Biochemist: The target is a transcriptional regulator with this sequence: MKNDVPNRREAAGLSQGELAEEVGVTRQTINAIERERYDPSLELAFELADHFDCRIEDLFEPELDGNGSEP

The starting design is an 81-residue minibinder: SNPPFSPNDRLLKMENQKELLFLMKFLIEEIKKYPYPAEIYRARIDMLKQMLKRDLSKEVRKAVKEALKLAKIRLKEAEAQ

Here is the predicted structure of the unmutated complex.
Amino acid sequence: MKNDVPNRREAAGLSQGELAEEVGVTRQTINAIERERYDPSLELAFELADHFDCRIEDLFEPELDGNGSEP
Amino acid sequence: SNPPFSPNDRLLKMENQKELLFLMKFLIEEIKKYPYPAEIYRARIDMLKQMLKRDLSKEVRKAVKEALKLAKIRLKEAEAQ
């Protein structure tokens, strides 16, 4: 699953290990998410989005829904 | 709030239909991949039934119905064990 975790983590000045500690997972889990090797649980996706103060949609690329409208 | 392992309240409060569709696709894949205790599936079924009472986009309603179908199957399996 494509995601913006590496960009937001680097912008915050965090290592993968530091981000992992902040959201209660292993560094290997963060690395696997960033490399698109692991799809996070919905709980973890919310925790990451909350950490970066953004929406899950801002952090993870949804499937091709073709919708460009803003609410 | 920050529920540890149950995003149900956040899903029920989500108004943005595009984000909700994305979240429902996440939930469907999670239900397929990971076995959970029956209690988790009961809570998700209750949440999904409440969500169907809302005014949902066509795509979101379809995803909610799919998640509900899968969660009911998983609940029956969990209760048989």

Where do they meet?

Structural biologist: The binder's first helix sets P7 and L11 against target L42, while its R10 rests on target F46 and pairs with D50. From the second helix, F22, L23 and F26 cover a hydrophobic surface that includes target L42, F46, I56, F60 and P62, bordered by the acidic D39 and E57. All the structures and outcomes here come from computation, not experiment.

Biochemist: The first step makes E19T, L23S and E29I in the second helix. What happens?

Structural biologist: Predicted affinity is far higher, and this becomes the running best. Binder E19 sat near the like charge of target E57, whereas threonine hydrogen-bonds to it. Binder S23 keeps target F46 and trades I56 for L42, and binder I29 gains a contact with target P62. The binder's L11 and M14 also settle onto target F46. Relieving repulsion probably contributes, but the mutations share the credit.

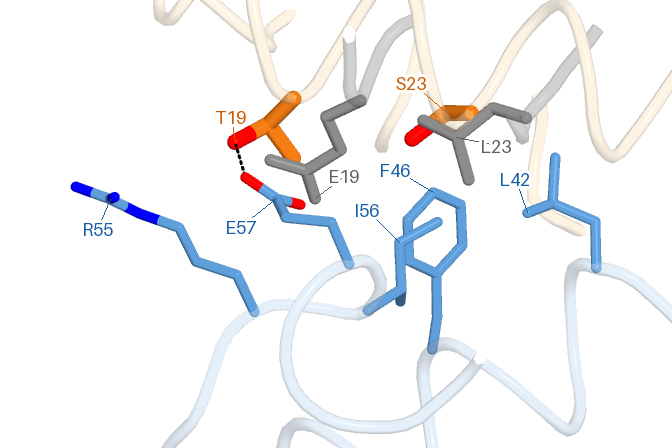
L23S and E19T near target L42, F46, I56 and E57, with old side chains gray, new ones orange and target residues blue. Throughout, dashed lines are the polar contacts of just the one model drawn; the text follows the consensus of the predictions, so the two can differ.

Biochemist: What about F22Y, in the same helix?

Structural biologist: It ranks far better and is carried forward. Tyrosine touches target I56, E57 and P62, just as phenylalanine did. Elsewhere, binder K18, K25 and I28 gain target E57, P62 and L64 respectively, while a few other contacts lapse. The hydroxyl may favor a slightly different seating of the helix.

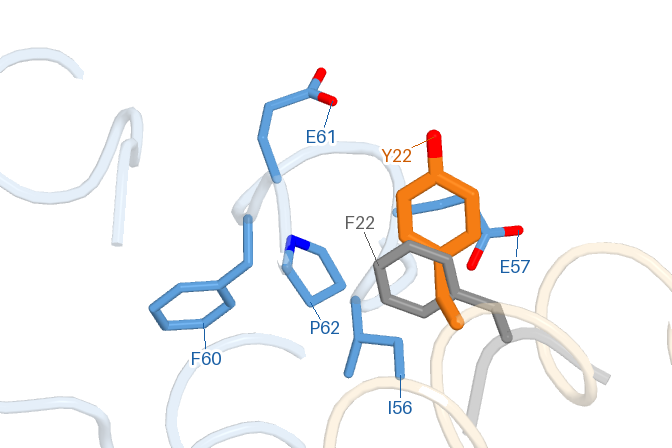
F22Y beside target I56, E57 and P62.

Biochemist: And T19R, facing target E57?

Structural biologist: That is expected to hurt badly. Arginine could in principle pair with the acid, but the binder no longer has a reliably predicted placement. Perhaps the long side chain cannot fit where threonine made its hydrogen bond.

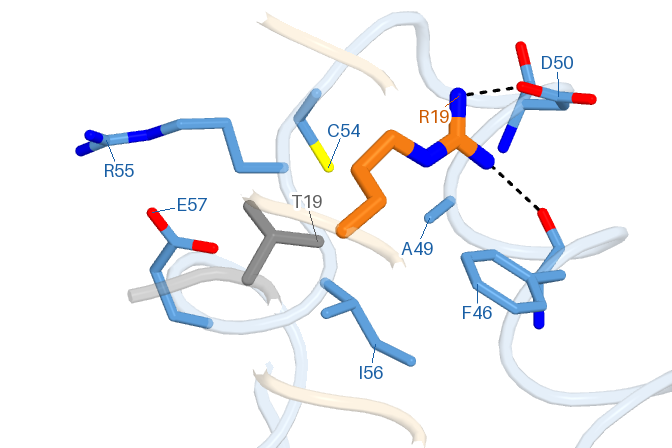
T19R with target R55, I56 and E57.

Biochemist: Suppose the second helix takes T19E, F26I and I29K together.

Structural biologist: The combination ranks far worse, and how it would dock is uncertain. It returns an acid to the vicinity of target E57, shrinks the central binder F26, and puts a charge where binder I29 lay against target P62 and L64. This step cannot separate their effects.

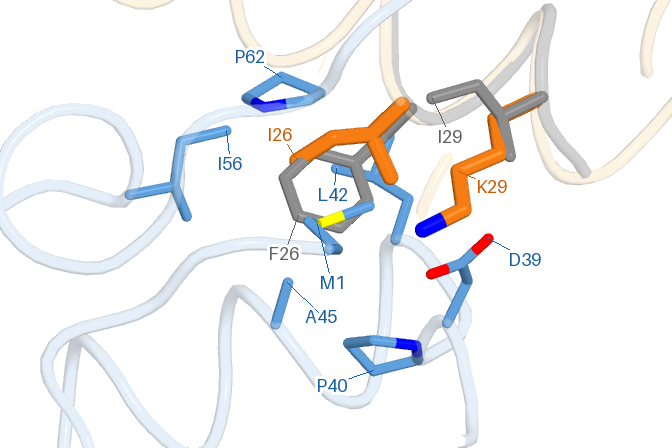
F26I and I29K, laid onto the earlier design's pose, near target D39, L42, I56 and P62.

Biochemist: How does E30T fare, further along that helix?

Structural biologist: Predicted affinity is much lower. Binder E30 lies against target S41 and hydrogen-bonds to the backbone of L42. Threonine only grazes target P40, and binder F26 loses target I56. Threonine is probably too short to make the backbone bond.

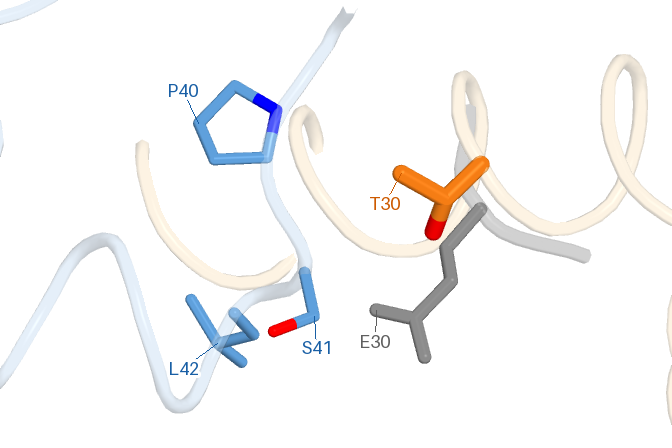
E30T beside target P40, S41 and L42.

Biochemist: What does N16W do in the loop before the second helix?

Structural biologist: It is computed to be strongly unfavorable. The asparagine only brushes target R55 and E57, yet with tryptophan no trustworthy complex emerges. Those faint contacts don't explain it, though the bulky ring might disturb the loop.

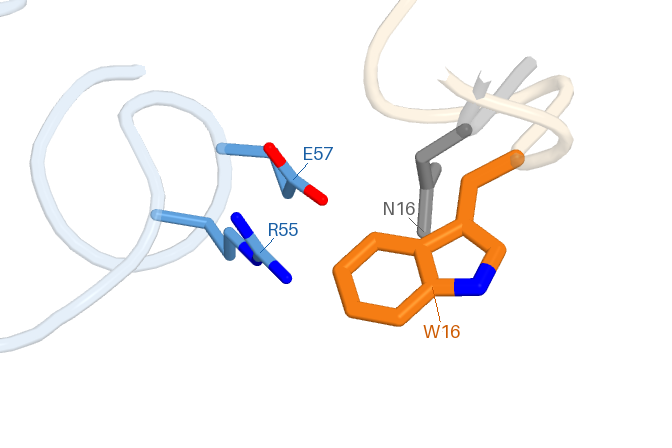
N16W near target R55 and E57.

Biochemist: And E30D, back in the second helix?

Structural biologist: It ranks worse. Aspartate keeps the charge but holds no lasting contact, and binder L27 comes away from target L42. Since it is one methylene shorter than glutamate, reach appears to matter here.

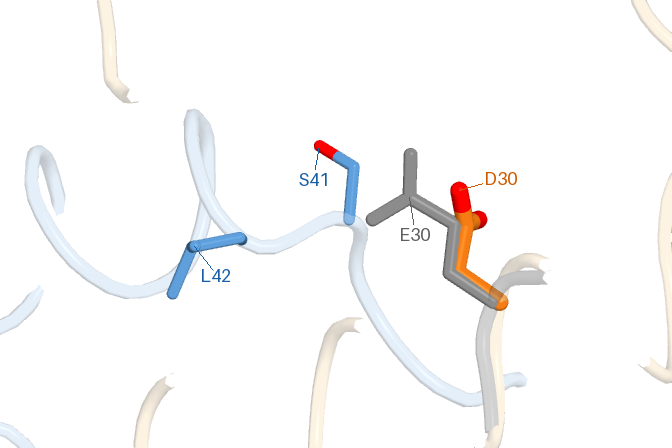
E30D with target S41 and L42.

Biochemist: What about K25R on that helix?

Structural biologist: Predicted affinity is about the same, so lysine stays. Both side chains lie along target P62 and L64, presumably using the aliphatic stem they have in common.

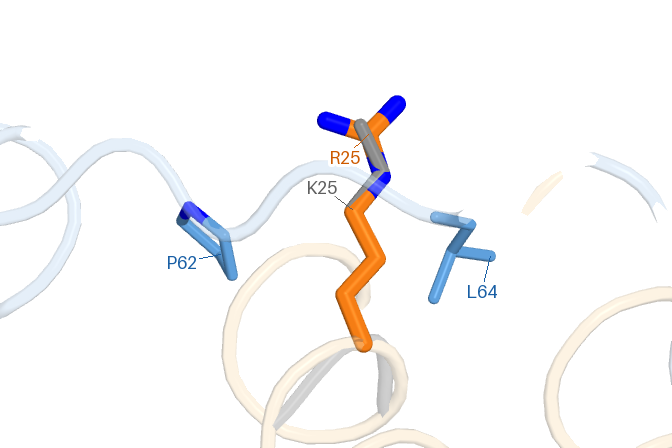
K25R beside target P62 and L64.

Biochemist: In the first helix, what comes of R10M?

Structural biologist: It is expected to hurt. Methionine still covers target F46 but cannot form the salt bridge to D50. Arginine seems to do two jobs, with its stem on the ring and its charged tip at the acid.

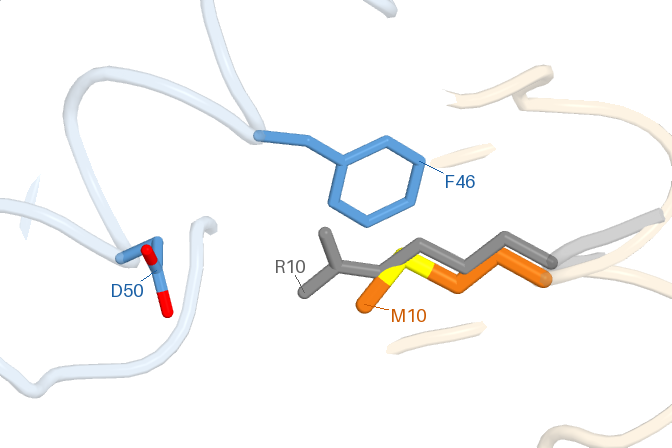
R10M with target F46 and D50.

Biochemist: The next step combines P4E, in the opening loop, with Y22F and S23L. How does it compare?

Structural biologist: It ranks far worse than the running best. Binder position 4 loses its light touch on target E43. Binder F22 leaves target I56 and E57 for E61, keeping P62, while binder L23 moves onto target F46 and I56. Binder L11 and M14 lose target F46, so leucine may crowd them out, but undoing the favorable tyrosine could matter as well.

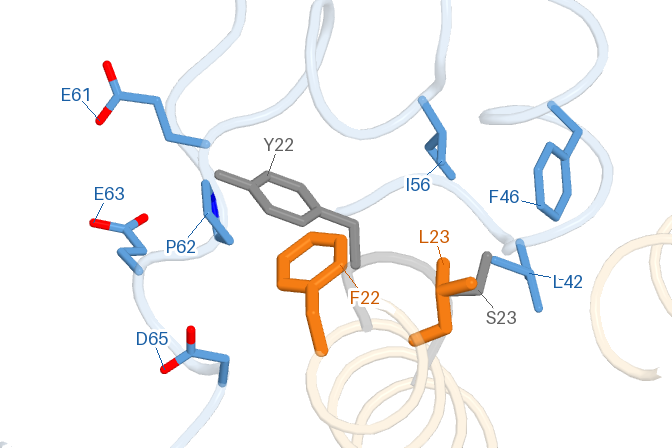
Y22F and S23L near target L42, F46, I56, E61 and P62.

Biochemist: And F5R, also in the opening loop?

Structural biologist: It is computed to be roughly neutral and isn't kept. Phenylalanine skims target E43, while arginine forms a salt bridge with target E47. An exposed ion pair may gain little over contact with water.

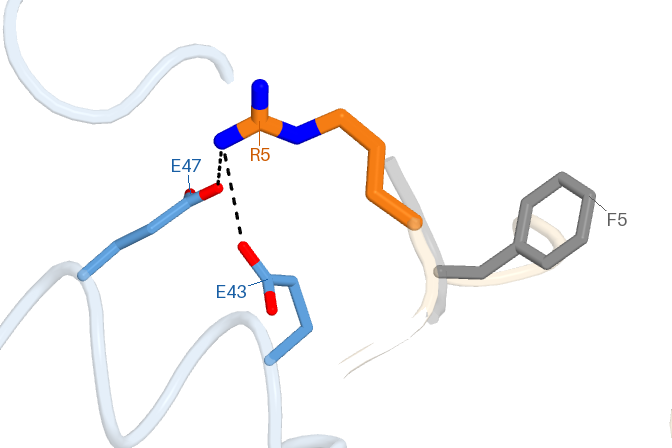
F5R with target E43 and E47.

Biochemist: What about Y34H, just past the second helix?

Structural biologist: The ranking hardly moves, and tyrosine stays. Histidine gives up both the contact with target Y38 and a hydrogen bond to the backbone of D39, so these peripheral interactions apparently add little.

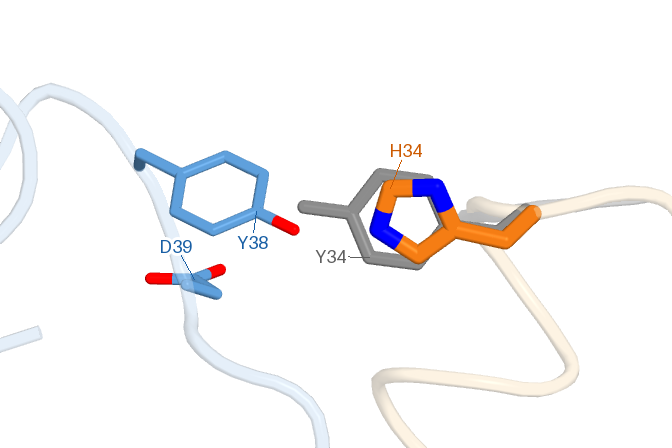
Y34H near target Y38 and D39.

Biochemist: How does T19H do?

Structural biologist: Predicted affinity is far lower. Histidine hydrogen-bonds to both target R55 and E57, and binder Y22 gains a bond to the backbone of target F60. However, binder K18, S23 and K25 lose target E57, L42 and P62 respectively. As with arginine, a larger residue may unseat the helix, which extra hydrogen bonds need not repay.

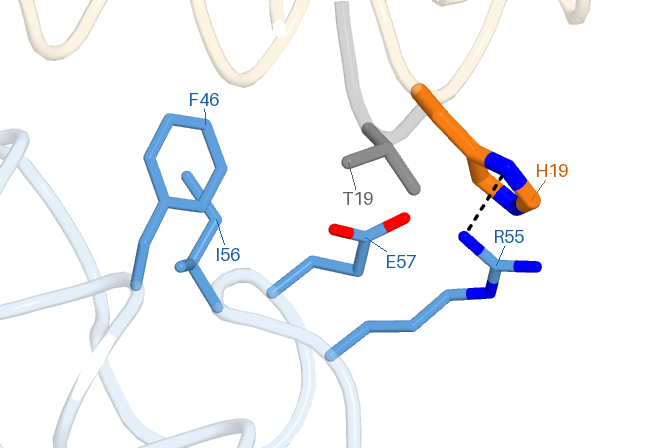
T19H beside target R55, I56 and E57.

Biochemist: What if F5N, L11I and E30R come together?

Structural biologist: The set is computed to be unfavorable. Binder N5 has no stable partner, and I11 keeps target L42 but loses F46. Binder R30 hydrogen-bonds to target Y38 and the D39 backbone in place of the L42 backbone. Either loss could matter, and no single mutation can be blamed.

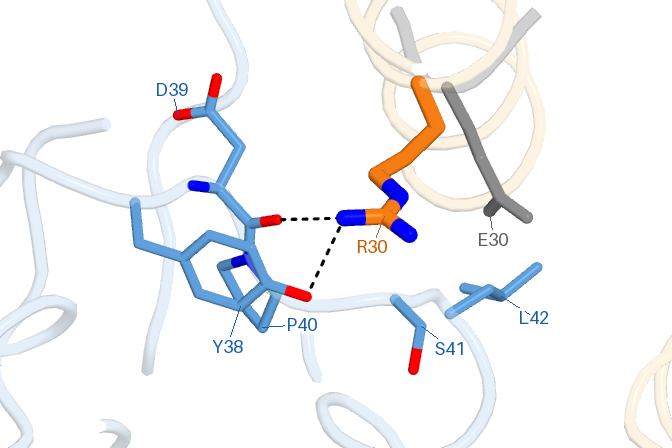
E30R with target Y38, D39, P40, S41 and L42.

Biochemist: And F26I by itself, in the middle of the second helix?

Structural biologist: It is expected to help, and becomes the running best. Isoleucine lets go of target P40 but keeps M1, L42, A45, I56, F60 and P62. Binder S23 shifts from target L42 to F46, binder Y22 loses target I56, and binder K32 gains a salt bridge with target D65. A smaller hydrophobic residue may let the helix settle more comfortably. This also suggests that the earlier triple containing F26I suffered from T19E, I29K or both.

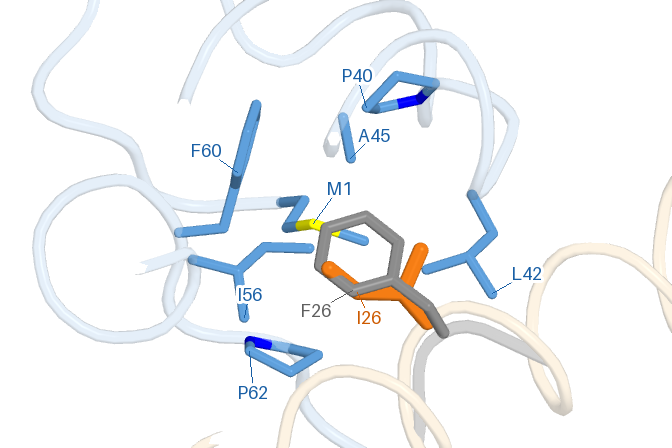
F26I among target M1, P40, L42, A45, I56, F60 and P62.

Biochemist: On that design, what do T19I, E30D and K33V do?

Structural biologist: They rank far worse, leaving no dependable binding arrangement. All three alter polar links from the second helix: binder T19 bonded to target R55 and E57, binder E30 to the target L42 backbone, and binder K33 paired with target D39. E30D was unfavorable alone, but the shares of the other two are unknown.

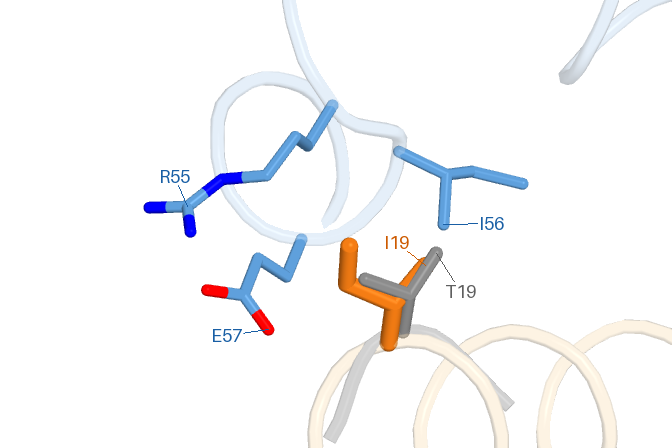
T19I near target R55, I56 and E57.

Biochemist: Which design comes out best overall?

Structural biologist: The one carrying E19T, F22Y, L23S, F26I and E29I. Its predicted affinity is far higher than the start's, and its interface is modelled with confidence. Its sequence is: SNPPFSPNDRLLKMENQKTLLYSMKILIIEIKKYPYPAEIYRARIDMLKQMLKRDLSKEVRKAVKEALKLAKIRLKEAEAQ

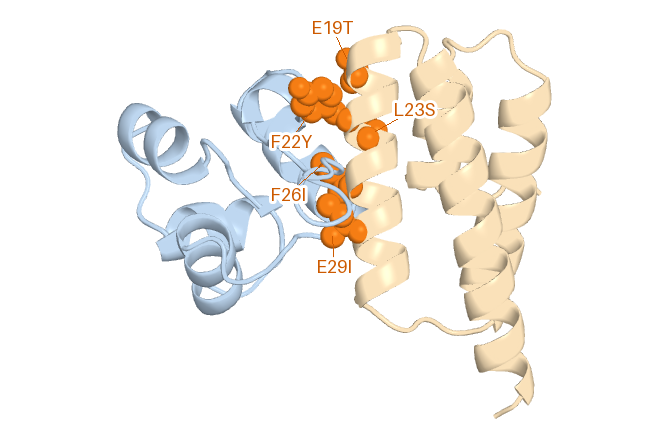
The final complex, with the target pale blue, the binder pale orange and side chains that differ from the start as orange spheres.

Biochemist: So what does this target want from a binder?

Structural biologist: The predictions favor a helix laid across its hydrophobic surface, with isoleucine at binder position 26 in the center and tyrosine at 22 against target E57 and P62. Binder S23 and I29 belong to that face too, though their support comes only from combined mutations.

Around it, they favor polar side chains of suitable length: a small threonine at binder position 19 for target R55 and E57, glutamate at 30 to reach the target L42 backbone, and arginine at 10 for target F46 and D50. Binder positions 5, 25 and 34 tolerate the single mutations tried. The predictions argue against bulk at 16 or 19, a shorter side chain at 30, losing the charge at 10, and probably an acid facing target E57.